Sequence edits in a minibinder against an Oceanithermus DUF302 protein

The target was a DUF302 domain-containing protein from Oceanithermus.

Target sequence: MAAFRKNIQGRFEDVETELVRRLAQRGFGVLSRIAFHEVLQQKIGKKIEPYVRLGVCNPGLAYEALEAERGVGAVLPCAVALRELPEGAVEVAFLRPEEAFVLATGERNPTLERLAQTVEAALREVVDELEVA

Starting binder sequence: SERARMKMVRDNAREFLSVLSKLKDGPLSLGESNALHQAFLNLGSELNDKDFEELEAIMRKFKKTGKLKEFREFGRAKLKEAEDAVN

Predicted structure:
């Protein structure tokens, strides 16, 4: 499966803020935020549930990835999506970094694979911490 | 480390204030709203629990009033605290 996803119990805003706080502990900041539900409501008058896409970045790891292969810029920063679910849950999802890097570059590069594994481990640890909180 | 965290608070407070300097009270455009929320998340991620709860309360008030004054006051206070701690 190219995407990882997990359902987290909690209010949408609490899961989002706690996700970001735990990512910050691992050196990841938020470089972009798209609120799909706000965009769709404002632009075309269509309503969906809270659904946000965060671009998250550890600058040191991003620098190493770009030095290894400039083409990874097509899939940076790493995207984490949060979608409100019924019954007080939030789906947290991300495209696995190794798959994203291969899509962007067309090859499996050992340096990029190691960096992708590091990023994925950090993202999974954060999600695991959210699940047990 | 605490010094590393305070450097991040300093940098995030600077960015938060920079975003606020481009805003006016009242309804924000989609781009403005996302920039403010992004800066709010980044600053909040480095704060202790007490300060984060205060920042969240300011956001709730902003959603009702459209007034940015408390965000600016909070950002300036955190910037000063972080600069003092780093120096």
């Amino acid at each position: 499966m190219a995407a990882f996803r997990k359902n987290i119990q909690g209010r949408f805003e609490d899961v989002e803020t706690e996700l970001v706080r735990r990512l910050a502990q691992r050196g990841f900041g938020v470089l972009s935020r798209i609120a799909f539900h706000e965009v769709l409501q404002q632009k075309i008058g269509k309503k969906i549930e809270p659904y946000v896409r965060l671009g998250v970045c550890n600058p040191g790891l991003a620098y190493e990835a770009l030095e290894a292969e400039r083409g990874v810029g097509a899939v940076l920063p790493c995207a984490v999506a949060l979608r409100e679910l019924p019954e007080g849950a939030v789906e947290v999802a991300f495209l696995r970094p190794e798959e994203a890097f291969v899509l962007a570059t067309g090859e499996r590069n050992p340096t990029l694979e190691r960096l992708a594994q590091t990023v994925e481990a950090a993202l999974r640890e954060v999600v695991d911490e959210l699940e047990v909180a | 480390s605490e010094r590393a965290r305070m450097k991040m608070v300093r940098d995030n407070a600077r960015e938060f204030l920079s975003v606020l300097s481009k805003l006016k009270d009242g309804p924000l455009s989609l781009g403005e709203s996302n920039a403010l929320h992004q800066a709010f998340l980044n600053l909040g991620s480095e704060l202790n629990d007490k300060d984060f709860e205060e920042l969240e309360a300011i956001m709730r008030k902003f959603k009702k009033t459209g007034k940015l004054k408390e965000f600016r006051e909070f950002g300036r206070a955190k910037l000063k605290e972080a600069e003092d701690a780093v120096n």

All structures and binding effects here were predicted from computer models of the interface, not measured.

The first mutant changed binder leucine 30 to arginine and phenylalanine 52 to aspartate, and computed binding fell sharply from the start. Leu30, on the binder's second helix, had rested against target Glu38, Val39 and Gln42, while Phe52, on the third, had covered target Thr17 and Arg21. The mutant could not be placed reliably. Putting charges in two hydrophobic contacts probably hurt, though either edit could have dominated. The starting design remained the incumbent, the best so far.

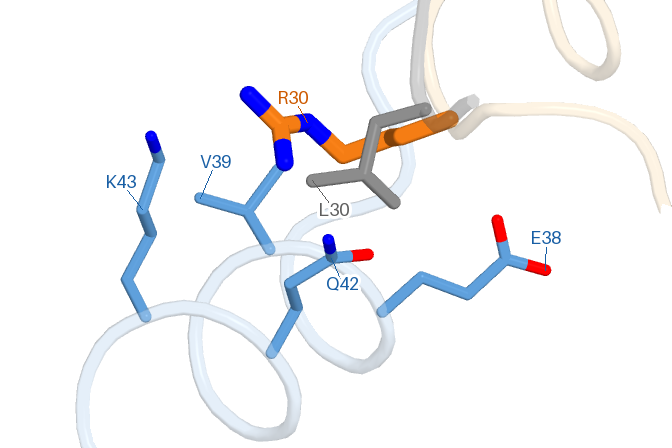
Binder leucine 30 to arginine, with the old side chain gray, the new one orange, and target Glu38, Val39, Gln42 and Lys43 blue. Dashes in these pictures mark polar contacts in a single prediction; the description keeps to bonds found in a majority of the models.

Changing leucine 41 to lysine, glutamate 46 to aspartate and leucine 47 to isoleucine was predicted to destabilize the complex severely. Binder Leu41 had packed against target Glu16, Thr17 and Val20, Glu46 had grazed target Ala24, and the Leu47 backbone had hydrogen-bonded to target Arg21. No dependable pose emerged. The lysine, as the least conservative edit, was the likeliest cause.

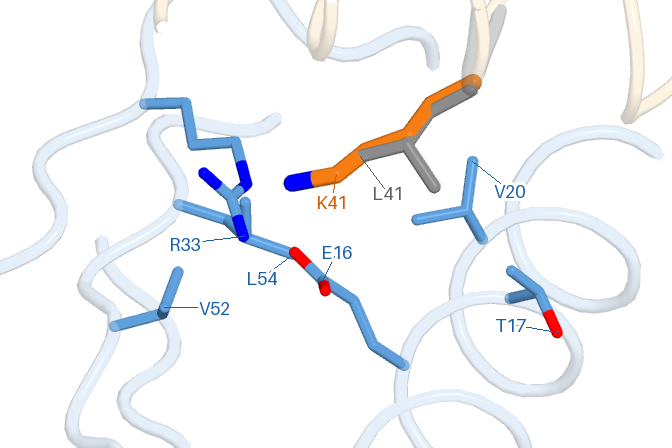
Binder leucine 41 to lysine, laid onto the earlier design's pose near target Glu16, Thr17 and Val20.

Leucine 41 to glutamate, phenylalanine 52 to leucine and glutamate 56 to lysine together gave a predicted loss. Binder Glu56 had sat near the like charge of target Asp14, but any relief there came with changes to the hydrophobic contacts at binder positions 41 and 52. The binding mode was uncertain, and the three effects could not be separated.

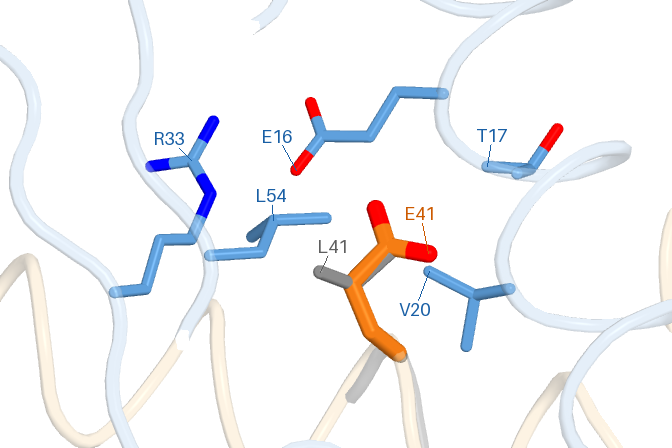
Binder leucine 41 to glutamate, beside target Glu16, Thr17 and Val20.

Leucine 30 to lysine, made alone, was predicted to diminish binding greatly. There was no trustworthy pose to inspect, but the cost belonged to this one position. Although target Glu38 offered an opposite charge nearby, the site apparently preferred leucine's branched hydrocarbon against target Val39 and the carbon portions of its neighbors.

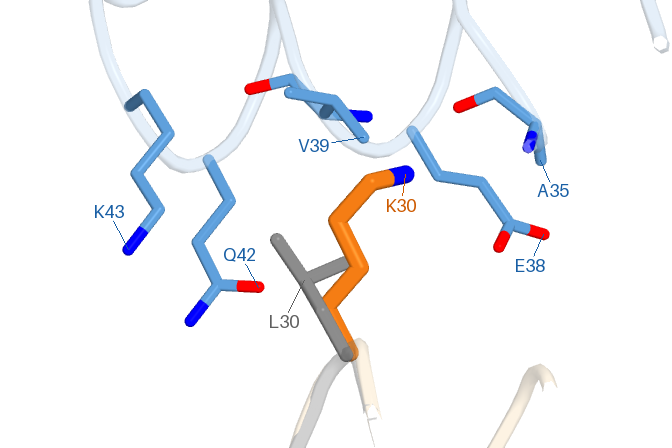
Binder leucine 30 to lysine, overlaid on the earlier design's pose with target Glu38, Val39, Gln42 and Lys43.

With asparagine 34 to tryptophan and aspartate 49 to tyrosine, computed binding went far down. Binder Asn34 had hydrogen-bonded to target Arg33, and Asp49 had formed a salt bridge with target Arg21. The mutant found no convincing placement. Tyrosine lacks the charge for that bridge, and tryptophan may have been too bulky, but neither was tested separately.

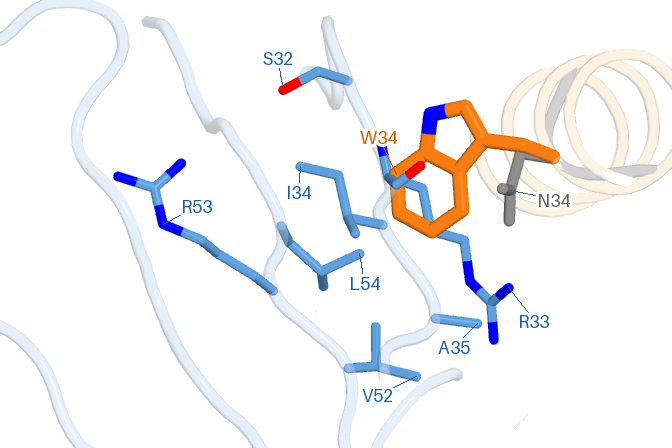
Binder asparagine 34 to tryptophan, superimposed on the earlier design's pose near target Ser32, Arg33 and Ile34.

Leucine 41 to tryptophan plus phenylalanine 52 to tryptophan produced a large predicted loss. Both original side chains had lain against the target helix bearing Thr17, and the new arrangement was unresolved. Since both replacements were still hydrophobic, excess size at one or both sites was a plausible explanation.

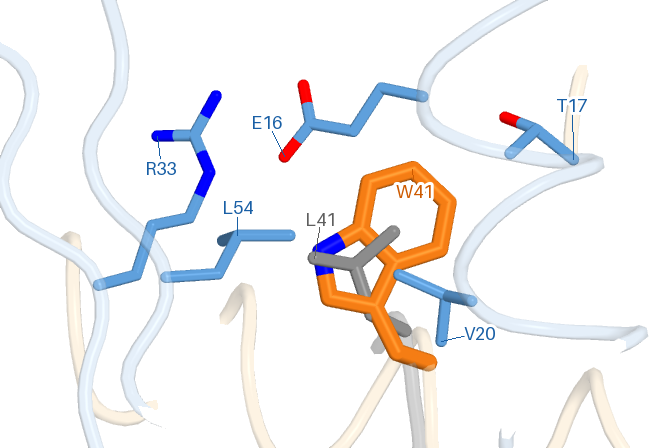
Binder leucine 41 to tryptophan, with target Glu16, Thr17, Val20, Arg33 and Leu54.

Glutamine 38 to valine and glutamate 46 to tyrosine were together predicted to stabilize the complex strongly. Binder Gln38 had hydrogen-bonded to the backbone of target Val30 and Leu31. Val38 gave up those bonds and nestled against target Val30, Ser32 and Arg33, while Tyr46 made fuller contact with target Ala24 than glutamate had. Binder Asn34 also gained a hydrogen bond to the target Arg33 backbone, and Ser45 lost touch with target Val20. Better nonpolar packing probably outweighed the lost bonds, since burying a polar group also means stripping away its water. This mutant became the incumbent, carrying both edits forward.

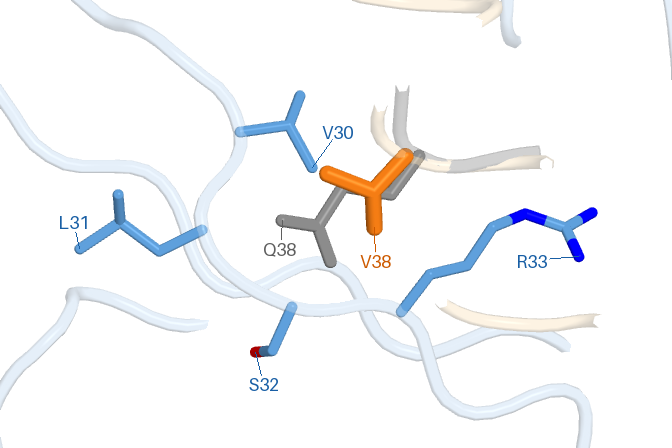
Binder glutamine 38 to valine, alongside target Val30, Leu31, Ser32 and Arg33.

Serine 33 to threonine, valine 38 to isoleucine and serine 45 to alanine left computed binding essentially level with the new incumbent. Binder position 33 still only brushed target Glu38, Ile38 met the same target residues as valine, and Ala45 reached target Val20 as well as Arg21. These modest changes seemed tolerated as a group, but the mutant was not kept.

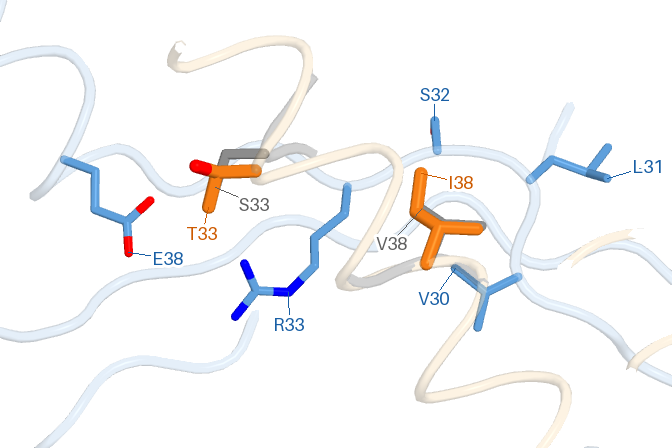
Binder valine 38 to isoleucine and serine 33 to threonine, with target Val30, Ser32, Arg33 and Glu38.

Valine 86 to leucine made no appreciable predicted difference. Neither side chain, on the binder's fourth helix, held a steady contact with the target, which fit the neutral result. The incumbent stayed.

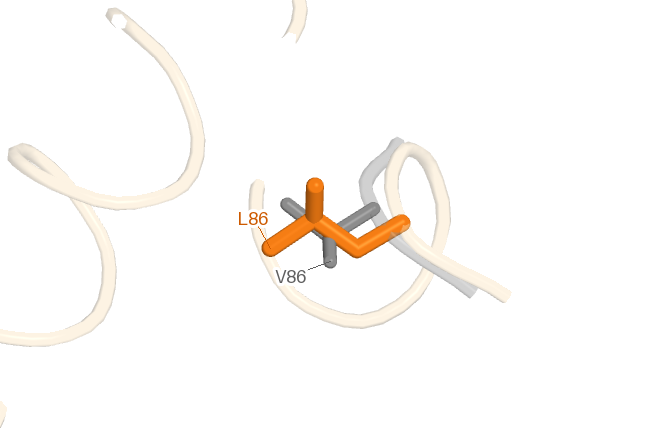
Binder valine 86 to leucine, with no target residue near enough to draw.

Asparagine 34 to glutamate, serine 45 to alanine and phenylalanine 52 to histidine were predicted to boost binding. Binder Glu34 lay against target Arg33 in place of the earlier backbone hydrogen bond, Ala45 added contact with target Val20, and His52 leaned on target Arg21 where phenylalanine had leaned on Thr17. Hydrogen bonds disappeared between binder His37 and target Arg33, and between the backbones of binder Gly44 and Leu47 and target Arg21. An acid near arginine and a methyl group near valine may have helped, but these mixed contact changes did not clearly explain the gain. All three edits entered the incumbent.

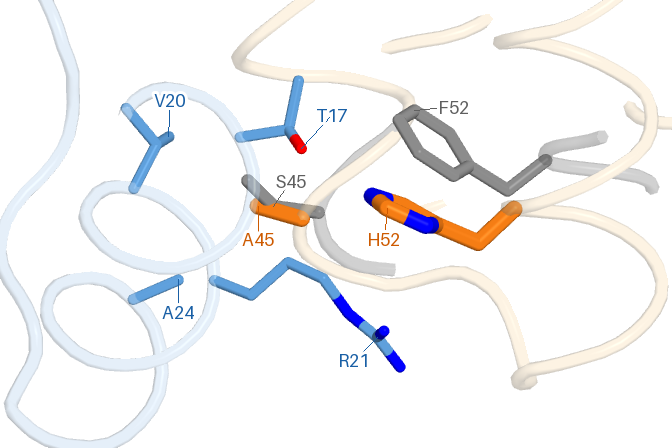
Binder serine 45 to alanine and phenylalanine 52 to histidine, facing target Thr17, Val20, Arg21 and Ala24.

The next mutant combined leucine 30 to asparagine, asparagine 42 to methionine and histidine 52 to glutamate, and computed binding dropped steeply. Binder Asn30 hydrogen-bonded to target Gln42 but no longer packed against Glu38. Met42 touched target Gly29 and Val30 without replacing asparagine's hydrogen bond to the Val30 backbone, and Glu52 scarcely reached target Thr17 or Arg21. Elsewhere, binder Val38 picked up target Arg33 while Leu41 lost target Thr17. The damage may have been spread over several sites.

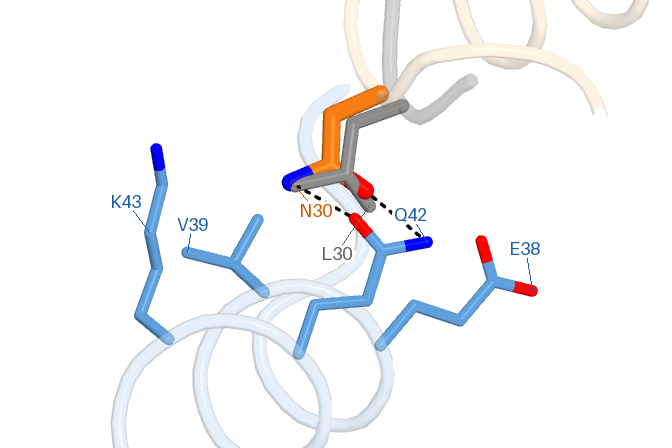
Binder leucine 30 to asparagine, next to target Glu38, Val39, Gln42 and Lys43.

Leucine 30 to methionine, glutamate 34 to lysine and leucine 41 to proline brought a heavy predicted loss. No reliable complex was obtained, leaving only chemical inference. Proline lacks the backbone hydrogen a helix needs and could have distorted the binder's main contact helix, while Lys34 would have put a positive charge near target Arg33.

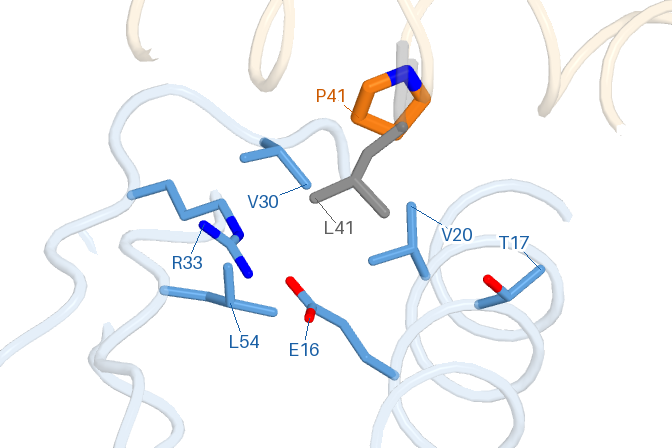
Binder leucine 41 to proline, among target Glu16, Thr17, Val20 and Val30.

Glutamate 34 to proline with asparagine 42 to arginine was predicted to destabilize the complex greatly. Binder Pro34 made only glancing contact with target Arg33. Arg42 kept the hydrogen bond to the target Val30 backbone but lost the packing there, and binder Leu30 came away from target Val39 and Gln42. Proline might have disturbed the neighboring helical turn that held Leu30.

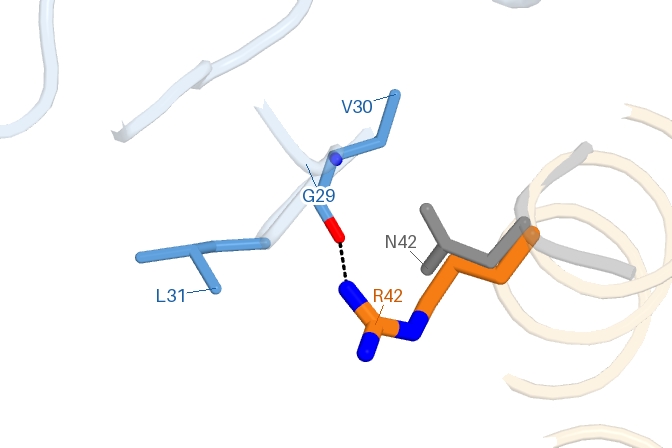
Binder asparagine 42 to arginine, near target Gly29, Val30 and Leu31.

When asparagine 42 to arginine was paired with leucine 47 to phenylalanine, computed binding again went far down. Binder Arg42 retained both kinds of contact with target Val30, and the backbone of Phe47, in a loop, bonded to target Arg21. Binder Leu30 even gained contact with target Lys43, and Ser33 a hydrogen bond to target Glu38. The contacts did not account for the loss, though arginine's presence in both mutants made it a suspect.

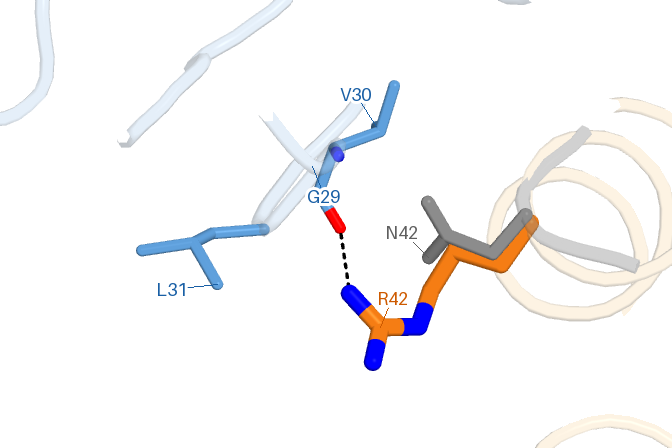
Binder asparagine 42 to arginine, shown with target Gly29, Val30 and Leu31.

Glutamate 56 to lysine, on its own, gave a predicted gain. Binder Glu56 had hydrogen-bonded to target Thr17 but sat close to the negative charge of target Asp14. Lys56 formed a salt bridge with that aspartate and lay along target Glu13 and Thr17, while binder Arg60 gained a salt bridge to target Glu13. Turning repulsion into attraction was the likely reason, and the mutant became the incumbent. The same edit had appeared in the third mutant, where its companions or the different background probably masked the benefit.

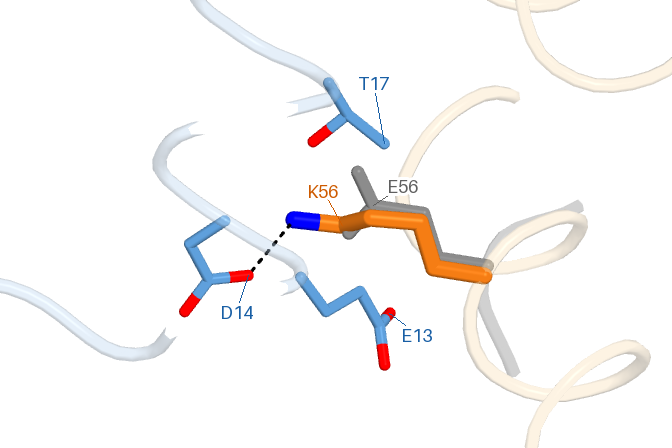
Binder glutamate 56 to lysine, opposite target Glu13, Asp14 and Thr17.

Alanine 45 to leucine was predicted to diminish binding drastically. Binder Ala45 had fitted against target Val20 and Arg21, and with leucine the binder had no well-defined placement. Serine and alanine had both been accommodated, suggesting room for only a small side chain. Alanine stayed.

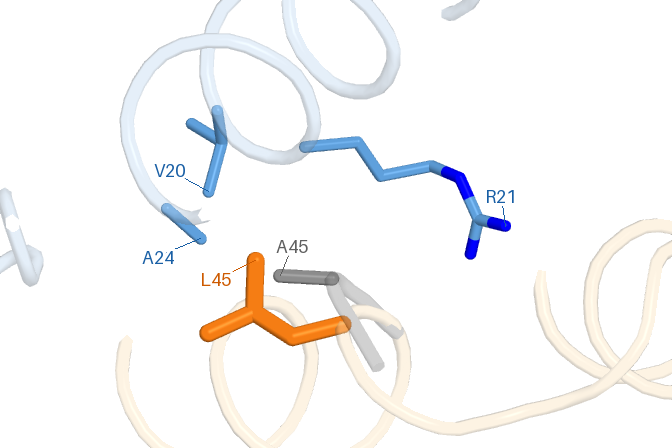
Binder alanine 45 to leucine, beside target Val20, Arg21 and Ala24.

The best design overall was therefore the incumbent carrying Glu34, Val38, Ala45, Tyr46, His52 and Lys56. Its computed binding was far above that of the start, and its interface was modelled with confidence.

Final binder sequence: SERARMKMVRDNAREFLSVLSKLKDGPLSLGESEALHVAFLNLGAYLNDKDHEELKAIMRKFKKTGKLKEFREFGRAKLKEAEDAVN

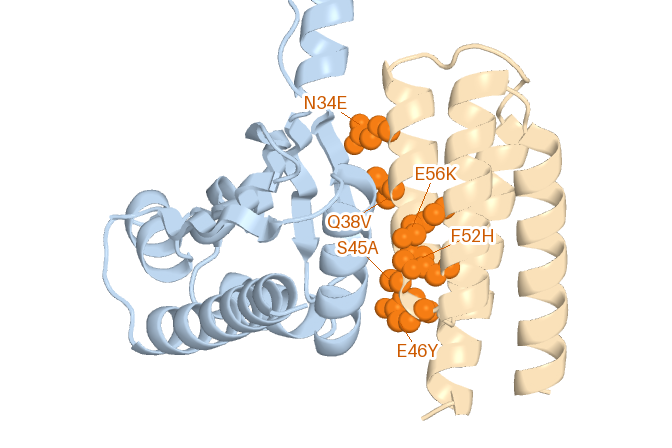
The whole final complex, with the target pale blue, the binder pale orange and side chains that differ from the start as orange spheres.

For this target, the predictions favored a second helix with moderately sized hydrophobic side chains: Leu30 against target Val39, Leu41 against target Thr17 and Val20, and valine or perhaps isoleucine at 38 against the target strand around Val30. They also favored a small residue at binder position 45, Asn42 bonded to the target Val30 backbone, and Tyr46 over target Ala24. Around that core, the preferred binder complemented the target's charges, with Glu34 near target Arg33, Asp49 and the polar His52 at target Arg21, and Lys56 and Arg60 facing target Asp14 and Glu13.

Single edits gave the firmest evidence on what to avoid in the binder: lysine at 30, a residue as large as leucine at 45, and an acid at 56. The other preferences rested on combined edits and were less certain, but the predictions also leaned against charge or extra bulk at 41, acids at 52, long replacements for Asn42, and proline within the contact helix.